# Antibody variants against Plasmodium 4a-hydroxytetrahydrobiopterin dehydratase

The target was 4a-hydroxytetrahydrobiopterin dehydratase from Plasmodium: MIIFDKNKINTLIPLWNYKIKENCYNYIERKIIFPSFSQAWKFMNEISEHNEKINHHCKYINDYNKVKIKIYTHTLKDITEKDIKLANIIDDTLKNYDHEIKKEKTINK

The starting Fv had a heavy chain (HC) and a light chain (LC), each numbered sequentially: VH: QVQLVQSGAEVKKPGASVKVSCKASGYTFTDYSINWVRQAPGQGLEWMGEIRILFDLIYYDEKFQGRVTMTRDTSISTAYMELSRLRSDDTAVYYCARGDYPDQEGAEYWGQGTTVTVSS VL: DIQMTQSPSFLSASVGDRVTITCRASQSVKSYLAWYQQKPEKAPKRLIYKASTLASGVPSRFSGSGSGTEFTLTISSLQPEDFATYYCQQYLSTPYTFGQGTKLEIK

Structure prediction before any mutation:
């Protein structure tokens, strides 16, 4: 299994944020805003079918029309090709949904 | 300079299999995808599938009903497409094409094509 | 599957003409659309991606427009090297279907 660093993640899945939980694990995260709760729920249900098909799961955090997804490989406490594969499936699926991309601001603060 | 070089022409009988290779050079093979597209004589382009090389994510057109297998060997920067249970209407030129992922830009670089003829 | 229909299927034109080719999708593909040029016995060449972005090295006489279900490729002043077959392709969802093609011939 290959472990991916921040630079490689920014290249391969640029809509995802690389995150470190100190002394615990590294993970990738994506925040999405949908036009409605119905669309957010429909999206999560669609991705859940992919989770089962590839046997790789993620954490979903849903607040009304907002969804945050966190992915990592638990056995390695880091980001592997399994996580990148799931991130790609999610990005491909989102192409069929109206949504706002939410990414962390860097410079203006 | 980016280059995709495909294996040579093939003549096959119905029911056989064919495996076409696509050797990549001039770029980091694992950073991109390879698409497979075919074109029957006098006909348009038909998308067959895509393989994302680094983590082996594959999308197939369902019309091939499990007859197509896409693989890669990263040690020699080569992608493969295998089509089984060949029929006469599988006679076509088969192209490989490099795609970006996340797939935002279509296919910029194409192989030269491989002619596969299926005849009894 | 998303069906892509091009019109016209054949187009006869003279050097210097303004040419427009259209592509209709059976459902919205947003802006996930590319245009390709193909000459006989050659691989396709990408002209336009994201519906309206001109690919690197493609002459500025080519332009693309549209979103959703209706798209156009325009050649502002036809040149001898532009006689070819043109294809649109949607890449919103798999299978990434092509239009049937438009053959552009010299008048």
């Amino acid at each position: 299994m290959i472990i991916f660093d921040k630079n490689k993640i920014n290249t391969l899945i640029p809509l995802w944020n690389y995150k470190i939980k100190e002394n615990c694990y590294n993970y990738i995260e994506r925040k999405i805003i949908f036009p409605s709760f119905s669309q957010a729920w429909k999206f999560m249900n669609e991705i859940s079918e992919h989770n089962e098909k590839i046997n790789h799961h993620c954490k979903y955090i849903n607040d009304y029309n907002k969804v945050k997804i966190k992915i990592y490989t638990h056995t390695l406490k880091d980001i592997t090709e399994k996580d990148i594969k799931l991130a790609n499936i999610i990005d491909d699926t989102l192409k069929n949904y109206d949504h706002e991309i939410k990414k962390e601001k860097t410079i203006n603060k | 300079q980016v280059q995709l070089v495909q294996s040579g022409a093939e003549v096959k009988k119905p029911g056989a299999s064919v495996k076409v290779s696509c050797k990549a050079s001039g770029y980091t093979f694992t950073d991109y995808s390879i698409n497979w597209v075919r074109q029957a004589p006098g006909q348009g382009l038909e998308w067959m599938g895509e393989i994302r090389i680094l983590f082996d994510l594959i999308y197939y057109d369902e019309k091939f009903q499990g007859r197509v297998t896409m693989t890669r060997d990263t040690s020699i920067s080569t992608a493969y497409m295998e089509l089984s249970r060949l029929r006469s209407d599988d006679t076509a030129v088969y192209y490989c094409a490099r795609g970006d992922y996340p797939d935002q830009e279509g296919a910029e670089y194409w192989g030269q094509g491989t002619t596969v003829t299926v005849s009894s | 599957d998303i069906q892509m229909t091009q019109s016209p299927s054949f187009l006869s034109a003279s050097v210097g003409d303004r040419v427009t080719i259209t592509c209709r999708a059976s459902q919205s593909v947003k802006s996930y659309l590319a245009w390709y040029q193909q000459k006989p016995e050659k691989a396709p060449k990408r002209l336009i991606y994201k519906a309206s972005t001109l690919a690197s090295g493609v002459p500025s006489r080519f332009s693309g427009s549209g979103s959703g279900t209706e798209f156009t490729l325009t050649i502002s002043s036809l040149q001898p090297e532009d006689f070819a077959t043109y294809y649109c392709q949607q890449y919103l969802s798999t299978p990434y279907t092509f239009g049937q093609g438009t053959k552009l011939e010299i008048k």

Every structure and binding outcome here is a prediction from a modeled interface, not a measurement.

## CDR-H2 and the target helix

The first mutant carried HC Leu57Ile, at a CDR-H2 leucine that rested against Lys85 and Ile89 on a target helix. Predicted binding was far weaker than for the starting design. No reliable pose emerged, so contacts could not explain the loss, though branching nearer the backbone may have spoiled the fit. HC Leu57 stayed.

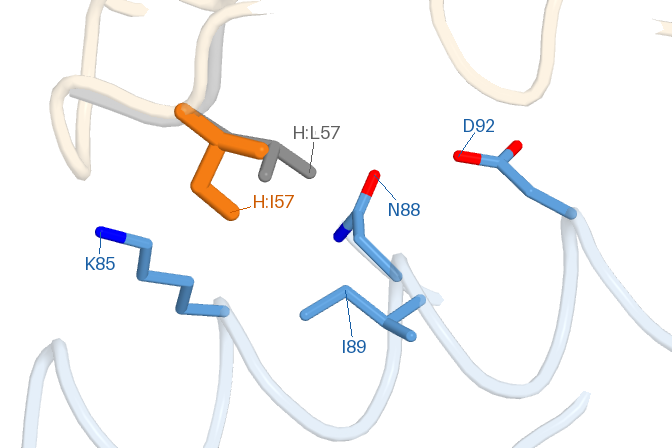
HC Leu57Ile is overlaid on the earlier pose, with the old side chain gray, the new one orange, and target Lys85, Asn88, Ile89 and Asp92 blue. The close-ups each come from a single predicted structure, whose polar contacts are dashed; the description keeps to bonds found in a majority of the models.

HC Phe55Tyr added a hydroxyl to a ring that touched target Glu81, Ile84, Lys85 and Asn88. The calculation disfavored it, and it was dropped. This mutant could not be placed with confidence either, so a cost for burying the polar group is only a guess.

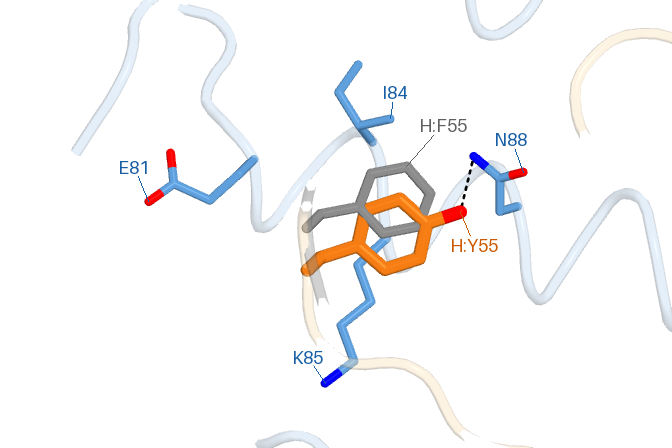
HC Phe55Tyr is shown with target Glu81, Ile84, Lys85 and Asn88.

## The loops near target Leu12

In CDR-H3, HC Pro102Gln replaced a proline that lay against target Pro14. Predicted affinity was higher, making this the best design so far. The glutamine kept that contact and hydrogen bonded to target Asp91 and the backbone of Leu12. Target Lys95 gained a salt bridge from HC Asp103 and a hydrogen bond from LC Tyr96, while HC Asp56 lost its backbone bond to target Lys85. The long amide probably helped by reaching polar partners unavailable to proline.

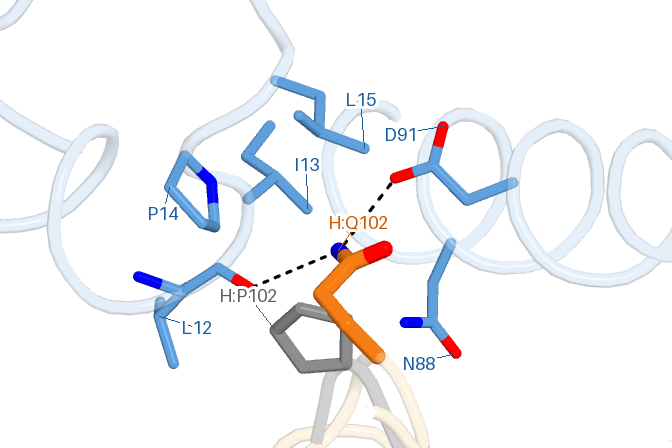
HC Pro102Gln appears beside target Leu12, Ile13, Pro14 and Asp91.

HC Asp31Tyr changed a CDR-H1 aspartate that formed a salt bridge with target Lys8 and touched Leu12. It underperformed the best design so far by a wide margin in silico, so the aspartate remained. No trustworthy pose was obtained, but a bulky, neutral ring would presumably forfeit the charge pairing.

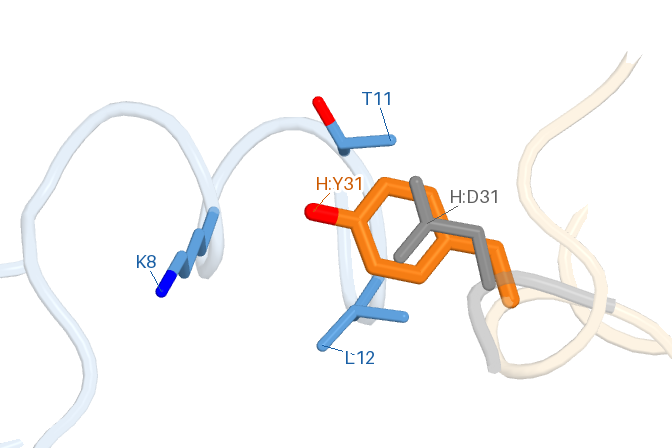
HC Asp31Tyr is drawn with target Lys8, Thr11 and Leu12.

## Along the helix from target Glu81 to Asn96

The next mutant combined HC Phe55Ile with LC Leu92Val. The phenylalanine then contacted target Ile84, Lys85 and Asn88, while the CDR-L3 leucine met target Lys95 through packing and a backbone hydrogen bond. Predicted binding improved, and both replacements were carried forward. HC Ile55 touched target Glu81, Ile84 and Lys85, and HC Leu57 now reached Asn88. LC Val92 still lay against target Lys95 without the hydrogen bond, and the HC Asp103 salt bridge disappeared. Smaller side chains may have let the helix settle better, but neither replacement could be credited alone.

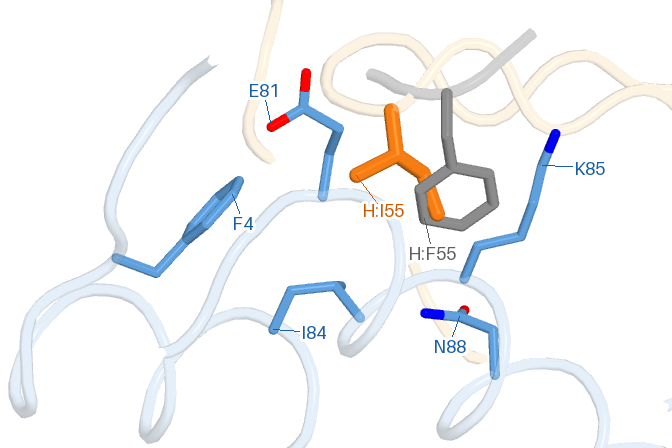
HC Phe55Ile is shown among target Phe4, Glu81, Ile84, Lys85 and Asn88.

HC Arg52Asn altered a CDR-H2 arginine that hydrogen bonded to target Asn88 and formed a salt bridge with Asp92. Predicted affinity was much lower, and the arginine was retained. The asparagine only grazed target Asn88, and HC Leu57 and HC Tyr59 lost packing against Asn88 and Asp92, respectively. It probably lacked both the reach and the charge this site called for.

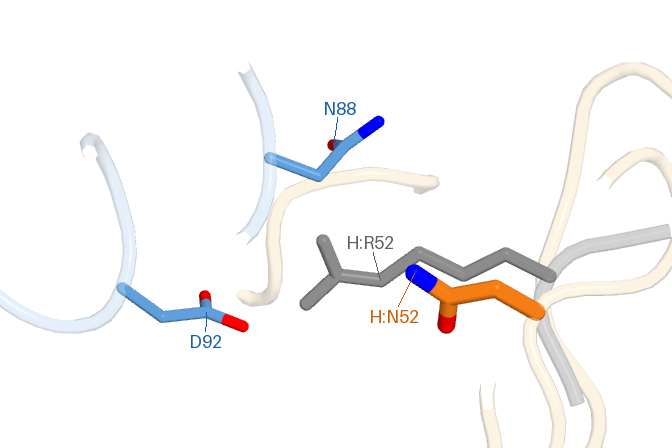
HC Arg52Asn appears with target Asn88 and Asp92.

HC Ile55Val was paired with LC Lys30Arg. The isoleucine sat against target Glu81, Ile84 and Lys85, and the CDR-L1 lysine hydrogen bonded to the backbone of target Lys95 and Tyr97. Favored by the calculation, this mutant became the best design so far. The valine kept the same partners. The arginine held the bond to target Lys95, touched Asn96 and formed a salt bridge with Asp98. Meanwhile, HC Tyr101 took over from HC Arg52 in hydrogen bonding to target Asn88. The salt bridge was a plausible contributor, although the two replacements were not separated.

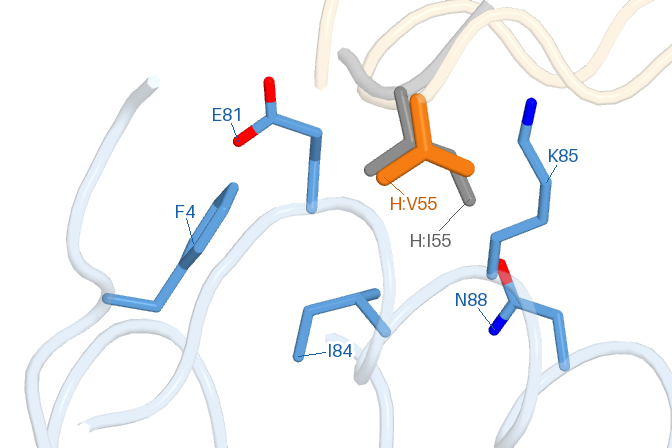
HC Ile55Val is drawn beside target Phe4, Glu81, Ile84, Lys85 and Asn88.

## CDR-H3 and the light chain loops

HC Tyr101Leu and LC Tyr91Gln came together. The HC tyrosine contacted target Leu12 and Asn88, hydrogen bonding to the latter, and the LC tyrosine bonded through its backbone to target Lys95. Predicted binding was essentially unchanged, and neither replacement was adopted. HC Leu101 touched only target Leu12, while HC Arg52 regained its bond to Asn88, perhaps in compensation. LC Gln91 preserved the backbone bond, which evidently did not require a ring.

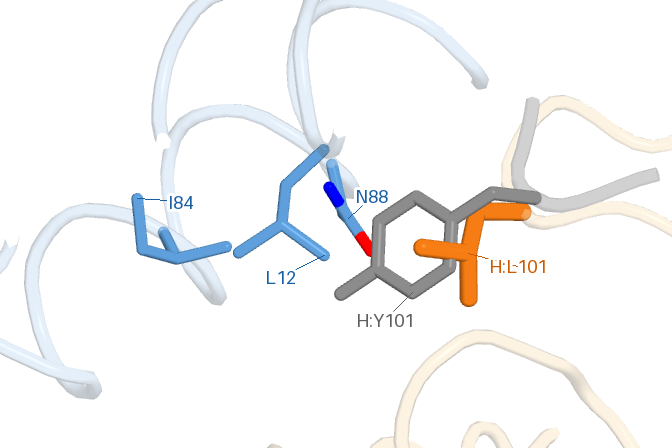
HC Tyr101Leu is shown with target Leu12, Ile84 and Asn88.

HC Tyr101Glu put an acid in place of the same ring beside target Leu12 and Asn88. Predicted binding was reduced, and the mutant was set aside. The glutamate still touched and hydrogen bonded to target Asn88 but no longer met Leu12. This suggested that nonpolar contact mattered more here than the hydrogen bond.

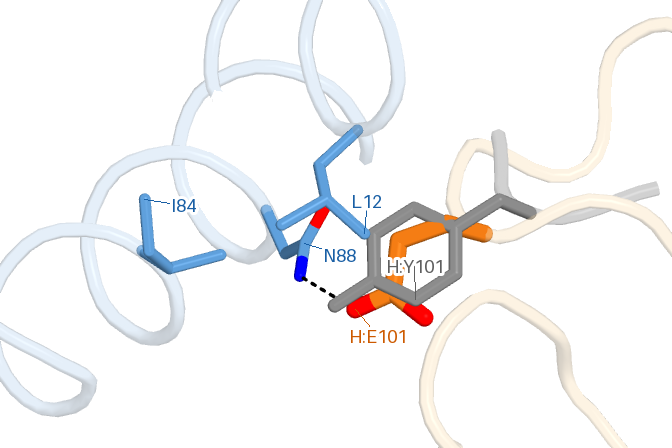
HC Tyr101Glu appears near target Leu12, Ile84 and Asn88.

Another mutant joined LC Arg30Trp with LC Tyr91Asp. The arginine engaged target Lys95, Asn96 and Asp98, and the tyrosine made its backbone bond to Lys95. The calculation strongly disfavored the pair, and both were discarded. The tryptophan merely brushed target Lys95, the aspartate found no stable partner, and HC Val55 and HC Tyr101 lost some packing. Losing the salt bridge and both hydrogen bonds probably loosened this edge of the interface, though each replacement's share was unknown.

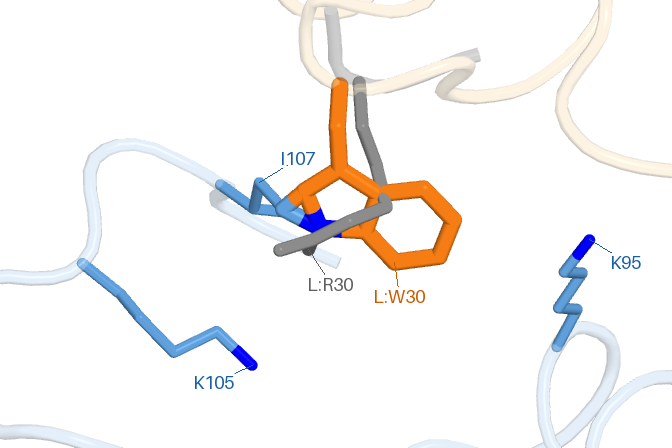
LC Arg30Trp is shown with target Lys95, Lys105 and Ile107, the earlier binder overlaid on the new pose.

HC Tyr101Phe removed the hydroxyl from the residue that touched target Leu12 and hydrogen bonded to Asn88. It outperformed the best design so far in silico and took its place. The phenylalanine made no hydrogen bond but nestled among target Leu12, Ile13, Ile84 and Asn88. A nonpolar ring seemed to suit this largely hydrophobic patch, consistent with leucine being tolerated in a pair and glutamate being disfavored.

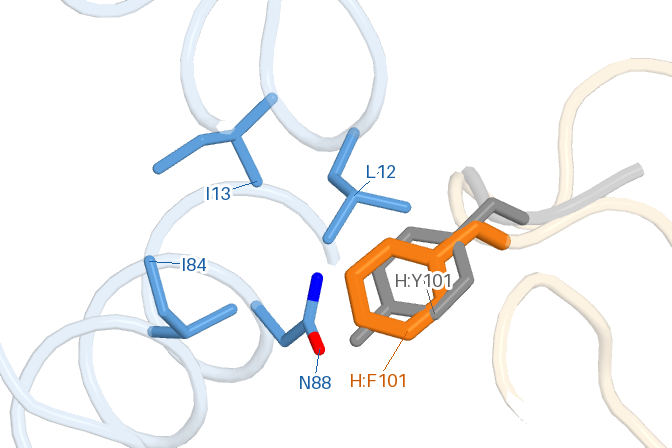
HC Tyr101Phe is drawn among target Leu12, Ile13, Ile84 and Asn88.

LC Val92Asp introduced a negative charge where valine lay against target Lys95. Predicted affinity was lower, so the valine stayed. The aspartate hardly contacted the lysine and formed no salt bridge. Lysine has a long hydrocarbon stem, and this position probably served to pack against it, as both leucine and valine could.

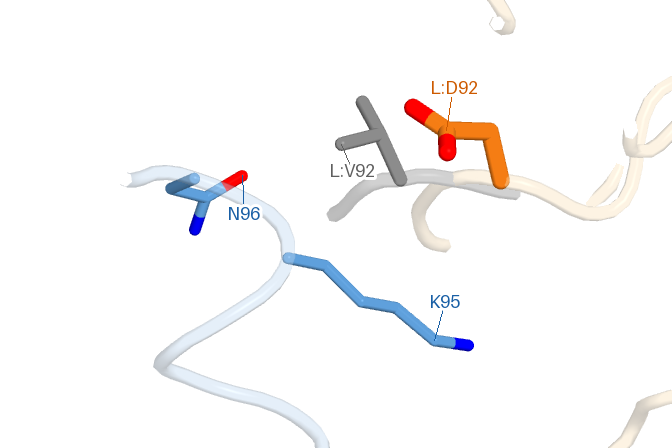
LC Val92Asp appears beside target Lys95 and Asn96.

## CDR-H2 between target Asp92 and Phe4

HC Arg52Gly removed the side chain that touched target Asn88 and paired with Asp92. Predicted binding was greatly reduced, and the arginine was kept. There was no dependable pose to inspect, but together with the asparagine mutant, the result pointed to a need for a long, positive side chain.

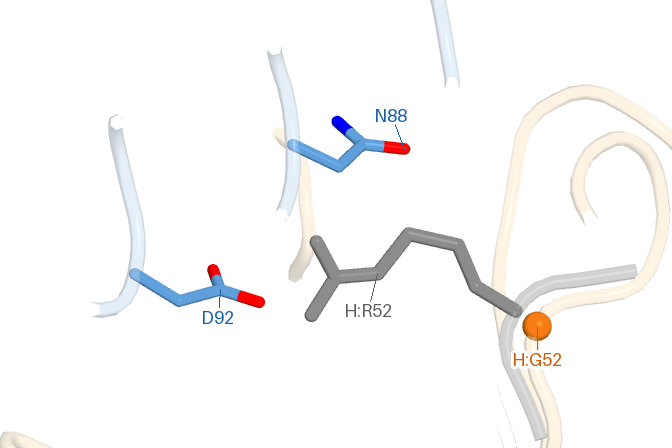
HC Arg52Gly is overlaid on the earlier pose with target Asn88 and Asp92.

HC Val55Phe restored the starting residue where valine now contacted target Ile84 and Lys85. This mutant underperformed in silico and was not kept. The ring added contact with target Asn88, but HC Phe101 lost its packing there and HC Leu57 lost target Ile89, although some hydrogen bonds appeared. This single replacement isolated a preference for valine over phenylalanine, possibly because a ring crowded its neighbors.

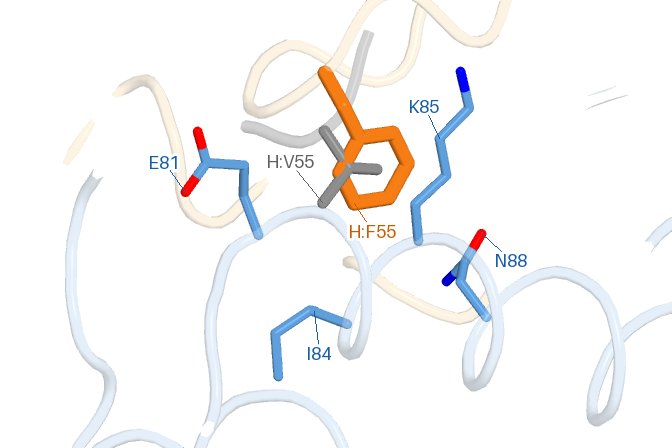
HC Val55Phe is shown with target Glu81, Ile84, Lys85 and Asn88.

HC Leu54Gly replaced a leucine that leaned on target Phe4. Predicted binding was weaker, and the leucine remained. Glycine scarcely reached that ring, and HC Val55 lost contact with target Lys85. Less hydrophobic contact and a more flexible loop were both plausible causes.

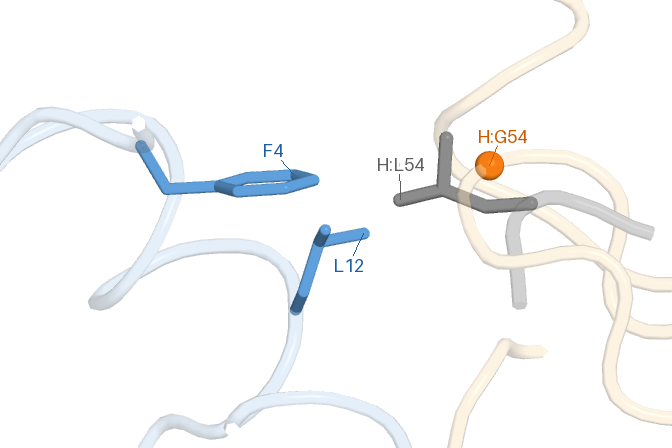
HC Leu54Gly is drawn with target Phe4 and Leu12.

## The interface as a whole

The best design overall carried HC Phe55Val, HC Tyr101Phe, HC Pro102Gln, LC Lys30Arg and LC Leu92Val. Its predicted affinity was far higher than that of the start, and its interface was modeled with confidence.

Its sequence was: VH: QVQLVQSGAEVKKPGASVKVSCKASGYTFTDYSINWVRQAPGQGLEWMGEIRILVDLIYYDEKFQGRVTMTRDTSISTAYMELSRLRSDDTAVYYCARGDFQDQEGAEYWGQGTTVTVSS VL: DIQMTQSPSFLSASVGDRVTITCRASQSVRSYLAWYQQKPEKAPKRLIYKASTLASGVPSRFSGSGSGTEFTLTISSLQPEDFATYYCQQYVSTPYTFGQGTKLEIK

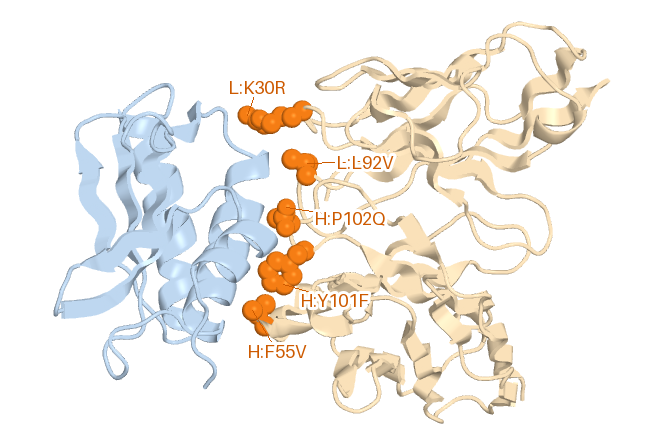
The whole final complex is shown with the target pale blue, the binder pale orange and the side chains that differ from the start as orange spheres.

The predictions favored a binder with complementary charges at separate sites: HC Asp31 for target Lys8, HC Arg52 for target Asp92 and, judging only from paired replacements, LC Arg30 for target Asp98. They also favored well-fitted nonpolar side chains, with leucines at HC 54 and 57, a compact valine at HC 55, and phenylalanine at HC 101 against target Leu12, Ile13 and Ile84. Glutamine suited HC 102, within reach of the target backbone, while target Lys95 was held by LC Tyr32, LC Val92 and the backbone of LC Tyr91.

The calculations argued against removing those charges, placing rings at HC 55, shrinking HC 54 to glycine or switching HC 57 to isoleucine. They also disfavored acids at HC 101 and LC 92, even with a polar or positive target residue close by.